Redesigning a minibinder against a Chloroflexota DinB family protein

The target is a DinB family protein from Chloroflexota.

Target sequence: MRVALIDDLTADLEAARTAFLAALDGVTQEQFVRRPPGDVGDGEERWPIRDVCWHVGQYDDLQRRVILAASEGRALPANDPTHRPAYLNTPDLLREWLAQSRRTLVVLATRLDEDTLNREFEGAAGRTMTARGILKWVAQHERNHIAQVETLRALPPTEER

Starting binder sequence: FSEEDEQYLFKVYIYLDRFLEELLADDILFELEFDEPEEVKNEDGEDAFDLTVDLLLLTDGNKRTYSLDVEIDPDEDIEEQAEEIAEKVFDQ

Predicted starting complex, target first:
Amino acid sequence: MRVALIDDLTADLEAARTAFLAALDGVTQEQFVRRPPGDVGDGEERWPIRDVCWHVGQYDDLQRRVILAASEGRALPANDPTHRPAYLNTPDLLREWLAQSRRTLVVLATRLDEDTLNREFEGAAGRTMTARGILKWVAQHERNHIAQVETLRALPPTEER
Amino acid sequence: FSEEDEQYLFKVYIYLDRFLEELLADDILFELEFDEPEEVKNEDGEDAFDLTVDLLLLTDGNKRTYSLDVEIDPDEDIEEQAEEIAEKVFDQ
């Protein structure tokens, strides 16, 4: 079932993913695992591109699970991100991860009708949410990480650290 | 498991998911899981993996789980094995 609103949402998601993957074009393995130099904090600001890719794909998956549970009237899953599995460690493998996570999110989204997309539910922090709002935010969240990837790929080689 | 073994299983997973998407109706939402992977020796004495493929069908407010025990042989073509597994799961 196709709804004009869902076409706009999925096009936004596709555009964001295309832009994110373009930022990865030509990234070498050494660039992929470079960490920011110095004391930059403990959170995502310390991530190499590899972990940014994991996070972006995992975010798709976590939000998909929230939307699915809400659409079925079930209790929402915890927003409980996990660490990147050690074996997901190359640009090609993380591209596959990103493709898989986006595919499953889009498949779910295209099956929602307008009433379900706009249905309000209470999120984990007690905030009113809708599937529509979540899907819009997923695209913007991914775009926010593009600048991070571009900064990381421009870092000097790790041996200078 | 070595990182190479885990990478191999991940690739089989990706192909299997793609084949299942092609086989299942457009209105079927599913999740795919590999469960309890185990290194074993196949009938020729070579390394292989035994695991359970769980297909979770998400329809009409219910989850229905279909499980299939499979043996995955890293010496055989990934795409062919994934396609064979997808067809077996689909026939359930």
């Amino acid at each position: 079932m196709r709804v004009a609103l869902i076409d706009d949402l999925t096009a936004d998601l596709e555009a964001a993913r295309t832009a994110f993957l373009a930022a990865l074009d030509g990234v070498t393995q050494e660039q992929f695992v470079r960490r920011p130099p110095g004391d930059v904090g403990d959170g995502e600001e310390r991530w190499p591109i590899r972990d940014v890719c994991w996070h972006v794909g995992q975010y798709d998956d976590l939000q998909r699970r929230v939307i699915l549970a809400a659409s079925e009237g079930r209790a929402l899953p915890a927003n409980d991100p996990t660490h990147r599995p050690a074996y997901l460690n190359t640009p090609d493998l993380l591209r596959e991860w990103l493709a898989q996570s986006r595919r499953t999110l889009v498949v779910l989204a295209t099956r929602l009708d307008e009433d379900t997309l706009n249905r309000e539910f209470e999120g984990a922090a007690g905030r009113t949410m809708t599937a529509r709002g979540i899907l819009k935010w997923v695209a913007q969240h991914e775009r926010n990480h593009i600048a991070q990837v571009e900064t990381l790929r421009a870092l000097p080689p790790t041996e200078e650290r | 498991f070595s990182e190479e073994d885990e990478q191999y299983l991940f690739k089989v997973y990706i192909y299997l998911d793609r084949f299942l998407e092609e086989l299942l109706a457009d209105d079927i939402l599913f999740e795919l899981e590999f469960d309890e992977p185990e290194e074993v020796k196949n009938e020729d004495g070579e390394d292989a993996f035994d695991l359970t493929v769980d297909l979770l069908l998400l329809t009409d407010g219910n989850k229905r789980t279909y499980s299939l025990d499979v043996e995955i042989d890293p010496d055989e073509d990934i795409e062919e094995q994934a396609e064979e597994i997808a067809e077996k799961v689909f026939d359930q």

All structures here are computed rather than measured, and every verdict on binding is a prediction drawn from a modeled interface.

Round 1 tries E3Q/F10W/R18K/E21S in the binder's first helix, and the result is a poorer predicted binder than the starting design. Neither sequence settles into a reliable position on the target, so there are no contacts to explain the difference. The starting design remains the template, meaning the best design so far, on which each new round builds.

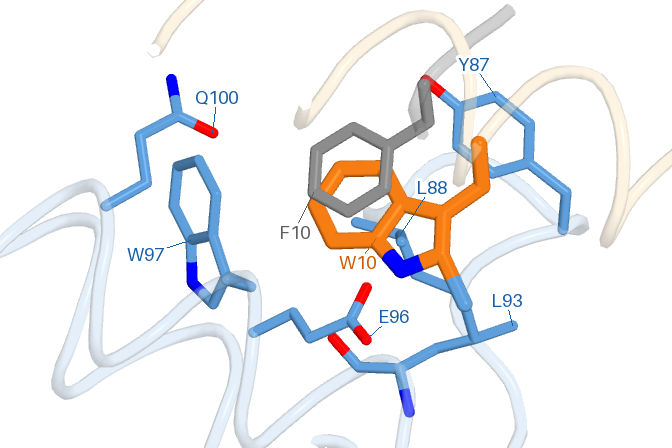
F10W near target Tyr87, Leu88, Glu96 and Trp97, with the old side chain in gray, the new one in orange and target residues in blue. The close-ups each come from a single predicted structure, whose polar contacts are dashed; a bond that most other predictions lack is treated as absent in the text.

Round 2, E6A/I14V, is expected to reduce affinity. Both replacements shorten side chains in the first helix, and one removes a negative charge. The binder's placement is still uncertain, so the cause is unclear and the template stays.

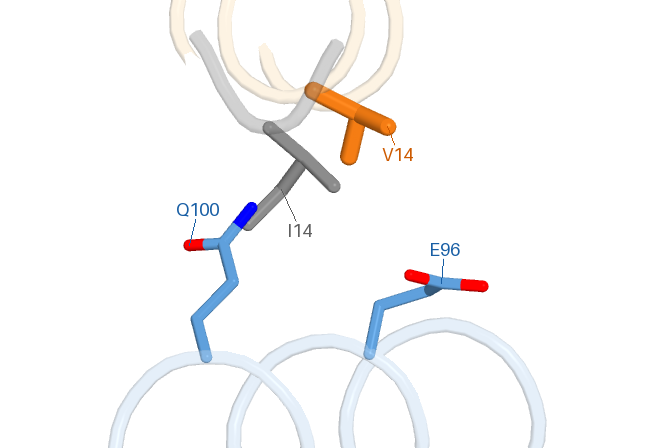
I14V with target Glu96 and Gln100.

Round 3 makes the single replacement F1M, which is computed to be favorable. The binder now has a credible placement, with its first helix against the target. Yet Met1, a flexible residue replacing an aromatic one at the chain's tip, makes no lasting contact itself, so the contacts don't explain the gain. F1M enters the template.

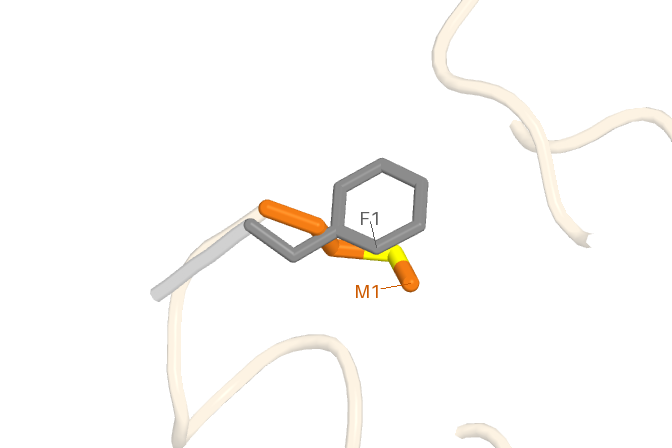
F1M, with no target residue near enough to draw.

In round 4, E3D/E21A gives a poorer predicted binder. In the template, binder Glu3 rests against target Ala86 and Tyr87 and hydrogen-bonds to Asn89, while binder Glu21 forms a salt bridge with target Arg103. Aspartate has a shorter reach and alanine has no charge, so either could weaken the attachment. The variant cannot be placed reliably and is dropped.

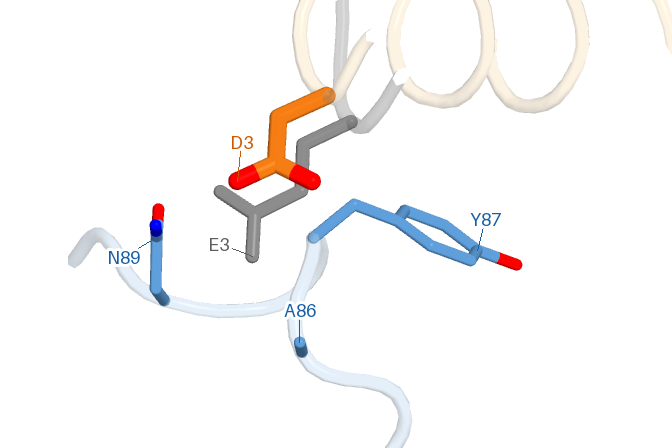
E3D beside target Ala86, Tyr87 and Asn89.

Round 5 brings Y13F/I14P/D17F/E31H, a set computed to be unfavorable. Binder Tyr13, Ile14 and Asp17 all meet target Gln100, with the tyrosine and aspartate hydrogen-bonding to it. Binder Asp17 also pairs with target Arg103, and binder Glu31, on the first strand, with target Arg64. The replacements strip out those polar groups and put a proline inside a helix. Any of this could explain why the docking becomes uncertain, and none of it is kept.

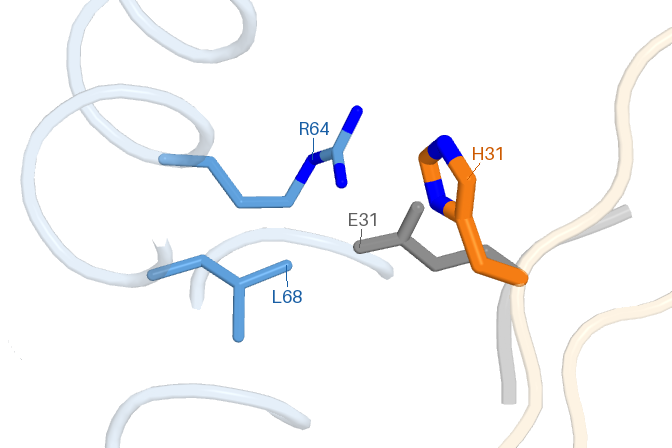
E31H with target Arg64 and Leu68, the variant overlaid on the earlier design's pose.

Round 6, E6G/E21A/I28T/F30Y, is expected to enhance affinity greatly. Binder Ala21 gives up the salt bridge to target Arg103, and its backbone now hydrogen-bonds to target Arg111, as do the backbones of binder Ala25 and Thr28 in the following loop. Carbonyls near a helix end are natural partners for arginine's positive group. Binder Tyr30 lies against target Val107, which the phenylalanine only grazed, and binder Leu29 gains contact with target Leu68 and Arg111.

There are losses too. Binder Gly6 keeps little of the glutamate's contact with target Tyr87, binder Phe10 leaves target Leu93, and binder Glu31 loses its bridge to target Arg64. The new hold around target Arg111 plausibly outweighs them, but no single replacement can take the credit, and E21A was also part of round 4. All four join the template.

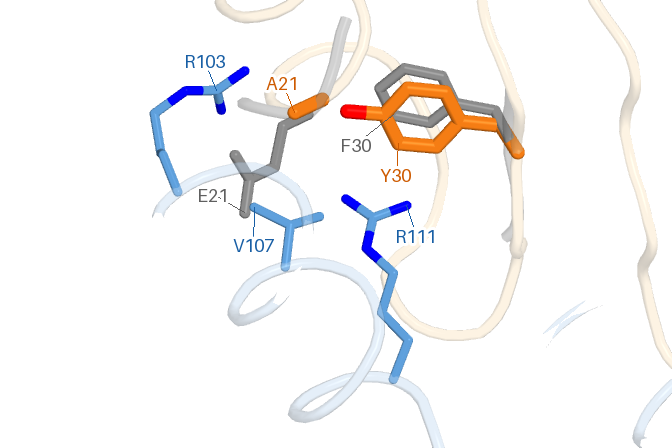
F30Y and E21A with target Arg103, Val107 and Arg111, the old binder overlaid on the new pose.

With F10L/R18A/A25L/E31T, round 7 yields a much poorer predicted binder. Binder Phe10 sits among target Tyr87, Leu88, Glu96 and Trp97, where leucine offers less surface and no ring. Leucine at binder position 25 may crowd the loop around target Arg111, and threonine at 31 may fall short of target Arg65 and Leu68. Removing binder Arg18 should ease repulsion from target Arg103, but any benefit is hidden. No dependable complex emerges, and the template stands.

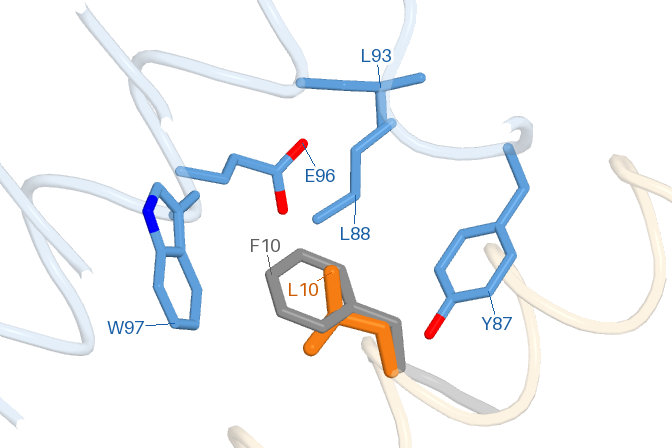
F10L among target Tyr87, Leu88, Leu93, Glu96 and Trp97, the variant overlaid on the earlier design's pose.

Round 8 changes only one residue, F10R, and is computed to be strongly unfavorable. The binder no longer docks convincingly. Although target Glu96 is nearby, the rest of this site is largely aromatic and aliphatic, and a flexible, charged arginine probably cannot fill it as a phenyl ring does. Binder Phe10 stays, and this isolated test suggests it is an anchor.

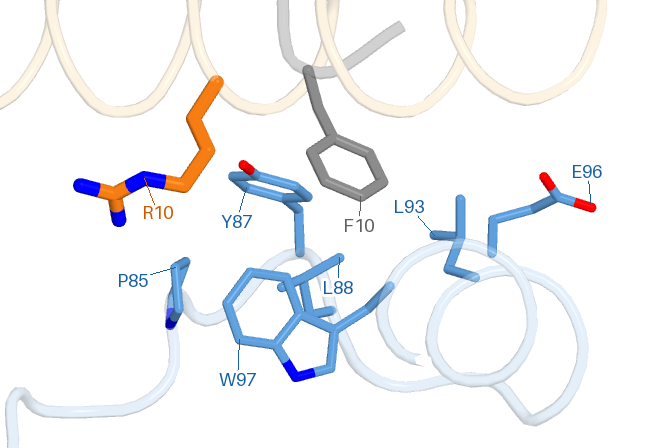
F10R near target Tyr87, Leu88, Leu93, Glu96 and Trp97.

The pair in round 9, A21T/L29S, is expected to reduce affinity sharply. Binder Leu29 nestles against target Leu68, Leu108, Arg111 and Leu112, a greasy patch that a small, polar serine would leave uncovered. Threonine, branched and less suited to helices than alanine, may also disturb the backbone bond from binder position 21 to target Arg111. The placement turns unreliable and the pair is discarded.

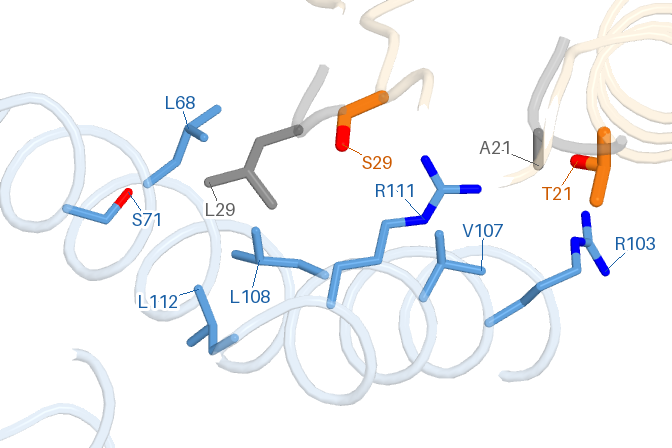
L29S and A21T with target residues including Leu68, Leu108, Arg111 and Leu112.

Round 10 introduces E31D/D44K, making a better predicted binder. Binder Asp31 keeps the glutamate's contact with target Arg65 and Leu68 and adds salt bridges to Arg64 and Arg65. Binder Glu33 now pairs with target Arg65 as well. The shorter acid seems to position its charge better for these arginines. Binder position 44, in a loop, has no steady contact before or after, so E31D is the likelier cause, though it is not tested alone. Both are carried forward.

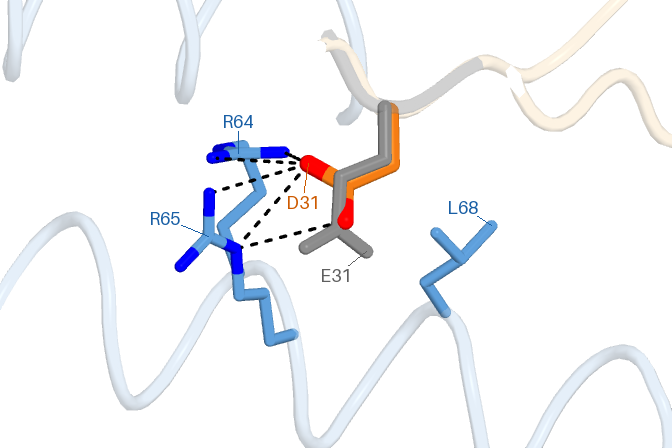
E31D with target Arg64, Arg65 and Leu68.

Round 11, K11R/E87D, leaves predicted affinity about the same. Arginine at binder position 11 forms the same salt bridge to target Glu96 that lysine does, suggesting that either positive side chain will serve. Binder position 87, in the second helix, stays clear of the target. The template is unchanged.

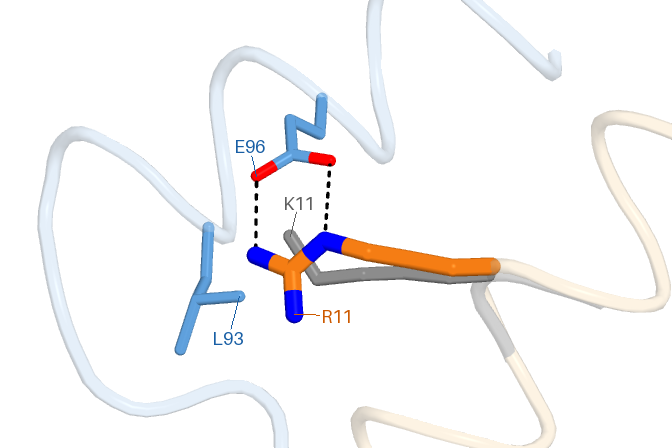
K11R with target Leu93 and Glu96.

Next, round 12 tests F10G/A25V/L29K/L56F, which is computed to be highly unfavorable. The binder adopts a different pose. Its Gly10 only brushes the site the ring filled, its Val25 loses the bond to target Arg111, and its Lys29 leaves the leucine patch to pair with target Asp80. Binder Phe56, on the third strand, loses the leucine's faint contact with target Leu68 and Glu72. A new salt bridge apparently cannot make up for removing both hydrophobic anchors, and the set is rejected.

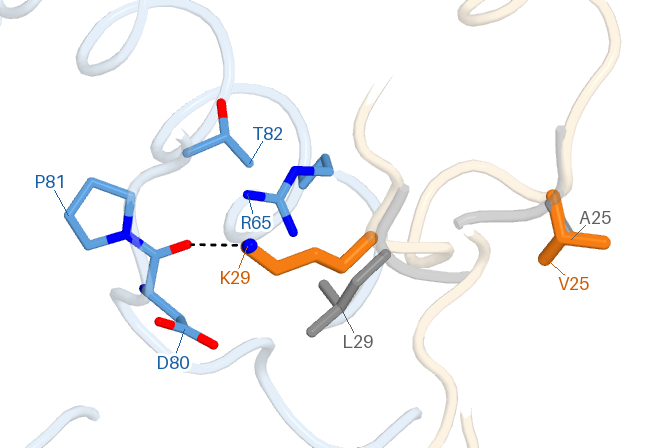
L29K and A25V with target Arg65, Asp80, Pro81 and Thr82, the old binder overlaid on the new pose.

A21V/A25W/L29E/L32M, in round 13, produces a far poorer predicted binder. Both binder alanines whose backbones hold target Arg111 become bulkier, and binder position 29 presents a charge to target Leu68 and Leu112. Binder Leu32 has only a glancing contact with target Arg65 to lose. With no trustworthy placement for the variant, crowding and the lost leucine at 29 are only likely explanations. The template holds.

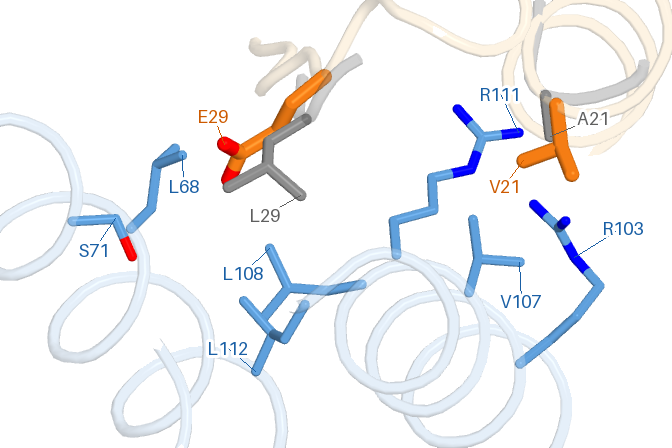
L29E and A21V near target Leu68, Val107, Arg111 and Leu112, the variant overlaid on the earlier design's pose.

Round 14 is Y13A alone, and it is expected to reduce affinity. Binder Tyr13 only skims target Arg65 and Gln100, and alanine reaches neither. The effects spread, however: binder Glu3, Phe10 and Tyr30 lose contact with target Ala86, Tyr87 and Val107, respectively. Binder Met1 picks up target Tyr87 and the backbone of binder Leu32 bonds to target Arg65, evidently without compensating. The tyrosine may help seat the helix, and it is retained.

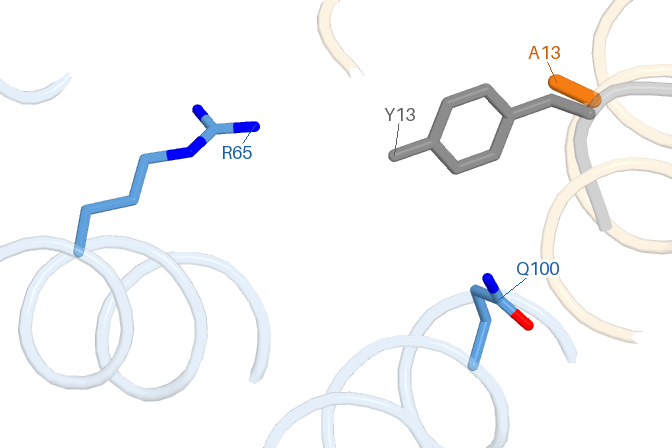
Y13A with target Arg65 and Gln100.

For round 15 the replacement is K63S, which is computed to be roughly neutral. Binder Lys63, on the fourth strand, forms a salt bridge with target Glu72 but also lies near the positive Arg74. Serine trades the bridge for a hydrogen bond to Glu72 and avoids the repulsion, so the effects may cancel. The template keeps its lysine.

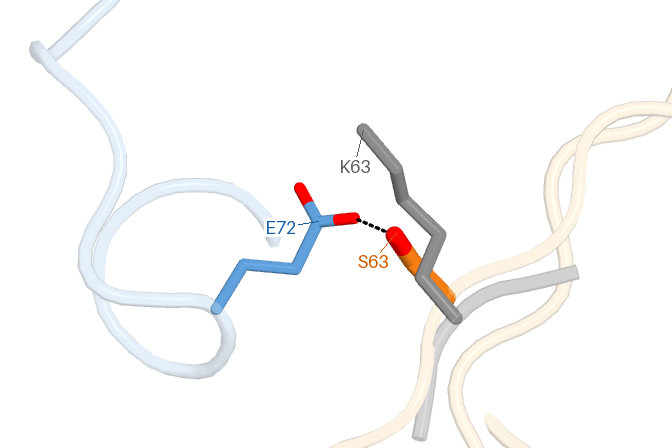
K63S with target Glu72.

Round 16, Y30R, is expected to reduce affinity substantially. The binder loses its ring against target Val107 and gains a positive charge beside target Arg111, a likely source of repulsion. Along the helix, binder Phe10 slips from target Tyr87, Lys11 loses its bridge to target Glu96 and Arg18 parts from target Arg103, while binder Tyr13 gains contact with target Gln100. The disturbance thus reaches well beyond the replacement, and binder Tyr30 stays.

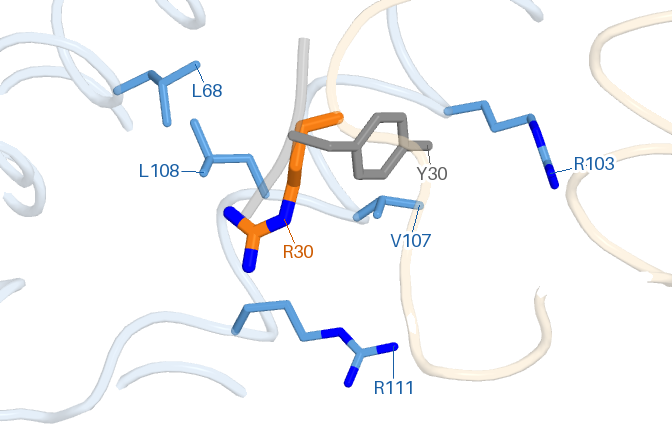
Y30R with target residues including Arg103, Val107 and Arg111.

In round 17, E33D/L58K makes a markedly poorer predicted binder. Binder Asp33 loses the salt bridge to target Arg65, so the shortening that accompanied a gain at position 31 seems to leave this acid out of reach. On the third strand, binder Leu58 lies against target Ser71 and Glu72. Lysine still touches Glu72 and hydrogen-bonds to the Ser71 backbone, but forms no salt bridge. Binder Glu3 and Phe10 also lose target Ala86 and Tyr87, although binder Arg18 escapes its like-charge neighbor, target Arg103. The two replacements cannot be separated, and neither is kept.

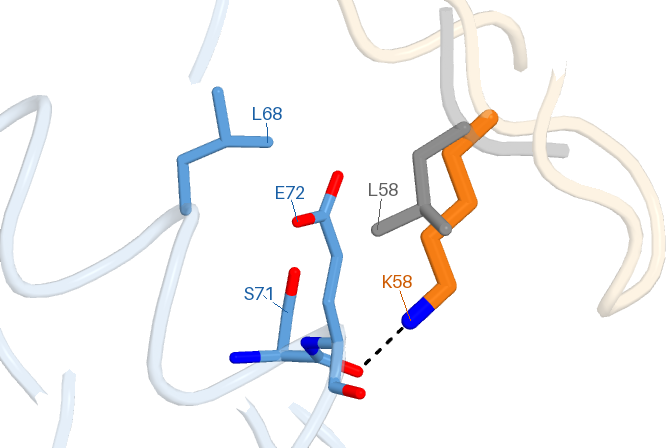
L58K with target Leu68, Ser71 and Glu72.

Round 18 combines E3L/A21M/A25V/L29M and is computed to be very unfavorable. Binder Leu3 still touches target Ala86 and Tyr87 but cannot hydrogen-bond to Asn89. Binder Met21 turns to target Val107, and both it and Val25 lose their backbone bonds to target Arg111, though binder Asp26 gains one. Binder Met29 keeps target Leu68 and reaches Leu108 while losing Arg111 and Leu112, and binder Tyr30 leaves target Val107. The added hydrophobic bulk appears to disrupt a close fit, and the template stands.

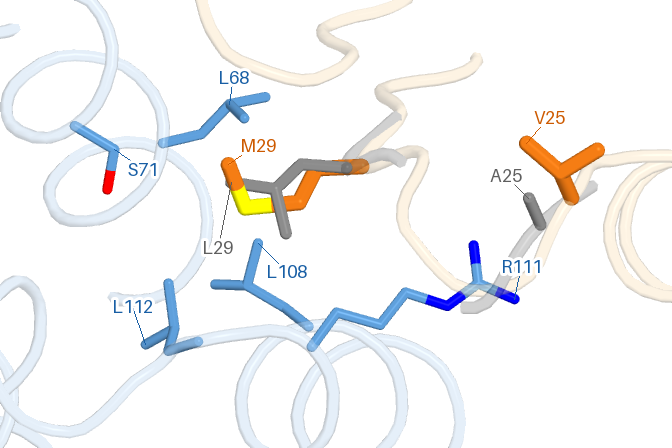
L29M and A25V with target Leu68, Ser71, Leu108, Arg111 and Leu112.

The best design overall is the template from round 10, carrying F1M/E6G/E21A/I28T/F30Y/E31D/D44K. It has a confidently modeled interface and is a far better predicted binder than the starting design.

Final binder sequence: MSEEDGQYLFKVYIYLDRFLAELLADDTLYDLEFDEPEEVKNEKGEDAFDLTVDLLLLTDGNKRTYSLDVEIDPDEDIEEQAEEIAEKVFDQ

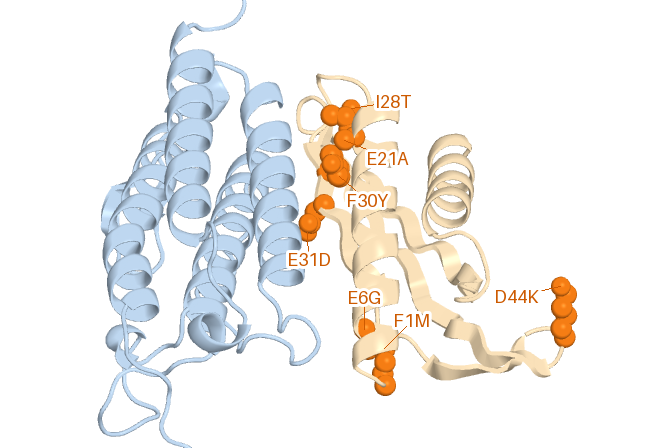
The final complex, with the target in pale blue, the binder in pale orange and side chains that differ from the start as orange spheres.

For this target, the predictions favor hydrophobic anchors at separate sites: binder Phe10 against target Tyr87, Leu88 and Trp97, binder Leu29 against target Leu68 and Leu112, and binder Tyr30 on target Val107. Arginine at binder position 10 or 30 is strongly disfavored even alone, and trimming Tyr13 also carries a predicted cost. The models favor small residues at binder positions 21 and 25, whose backbones join that of Thr28 in holding target Arg111. The evidence for those two positions and for Leu29 comes only from combined replacements.

Around these anchors, the predictions favor polar groups with the right charge and reach: binder Asp31 and Glu33 for target Arg64 and Arg65, binder Asp17 for target Gln100, Arg103 and Thr104, binder Glu3 for target Asn89, and lysine or arginine at binder position 11 for target Glu96. Binder Gln7, Ile14 and Leu58 add contact with target Tyr87, Gln100 and Ser71, respectively, while binder position 63 accepts lysine or serine beside target Glu72. The changes to avoid, going by these models, are shrinking or charging the anchors, enlarging the alanines by target Arg111, and placing positive charge next to that arginine.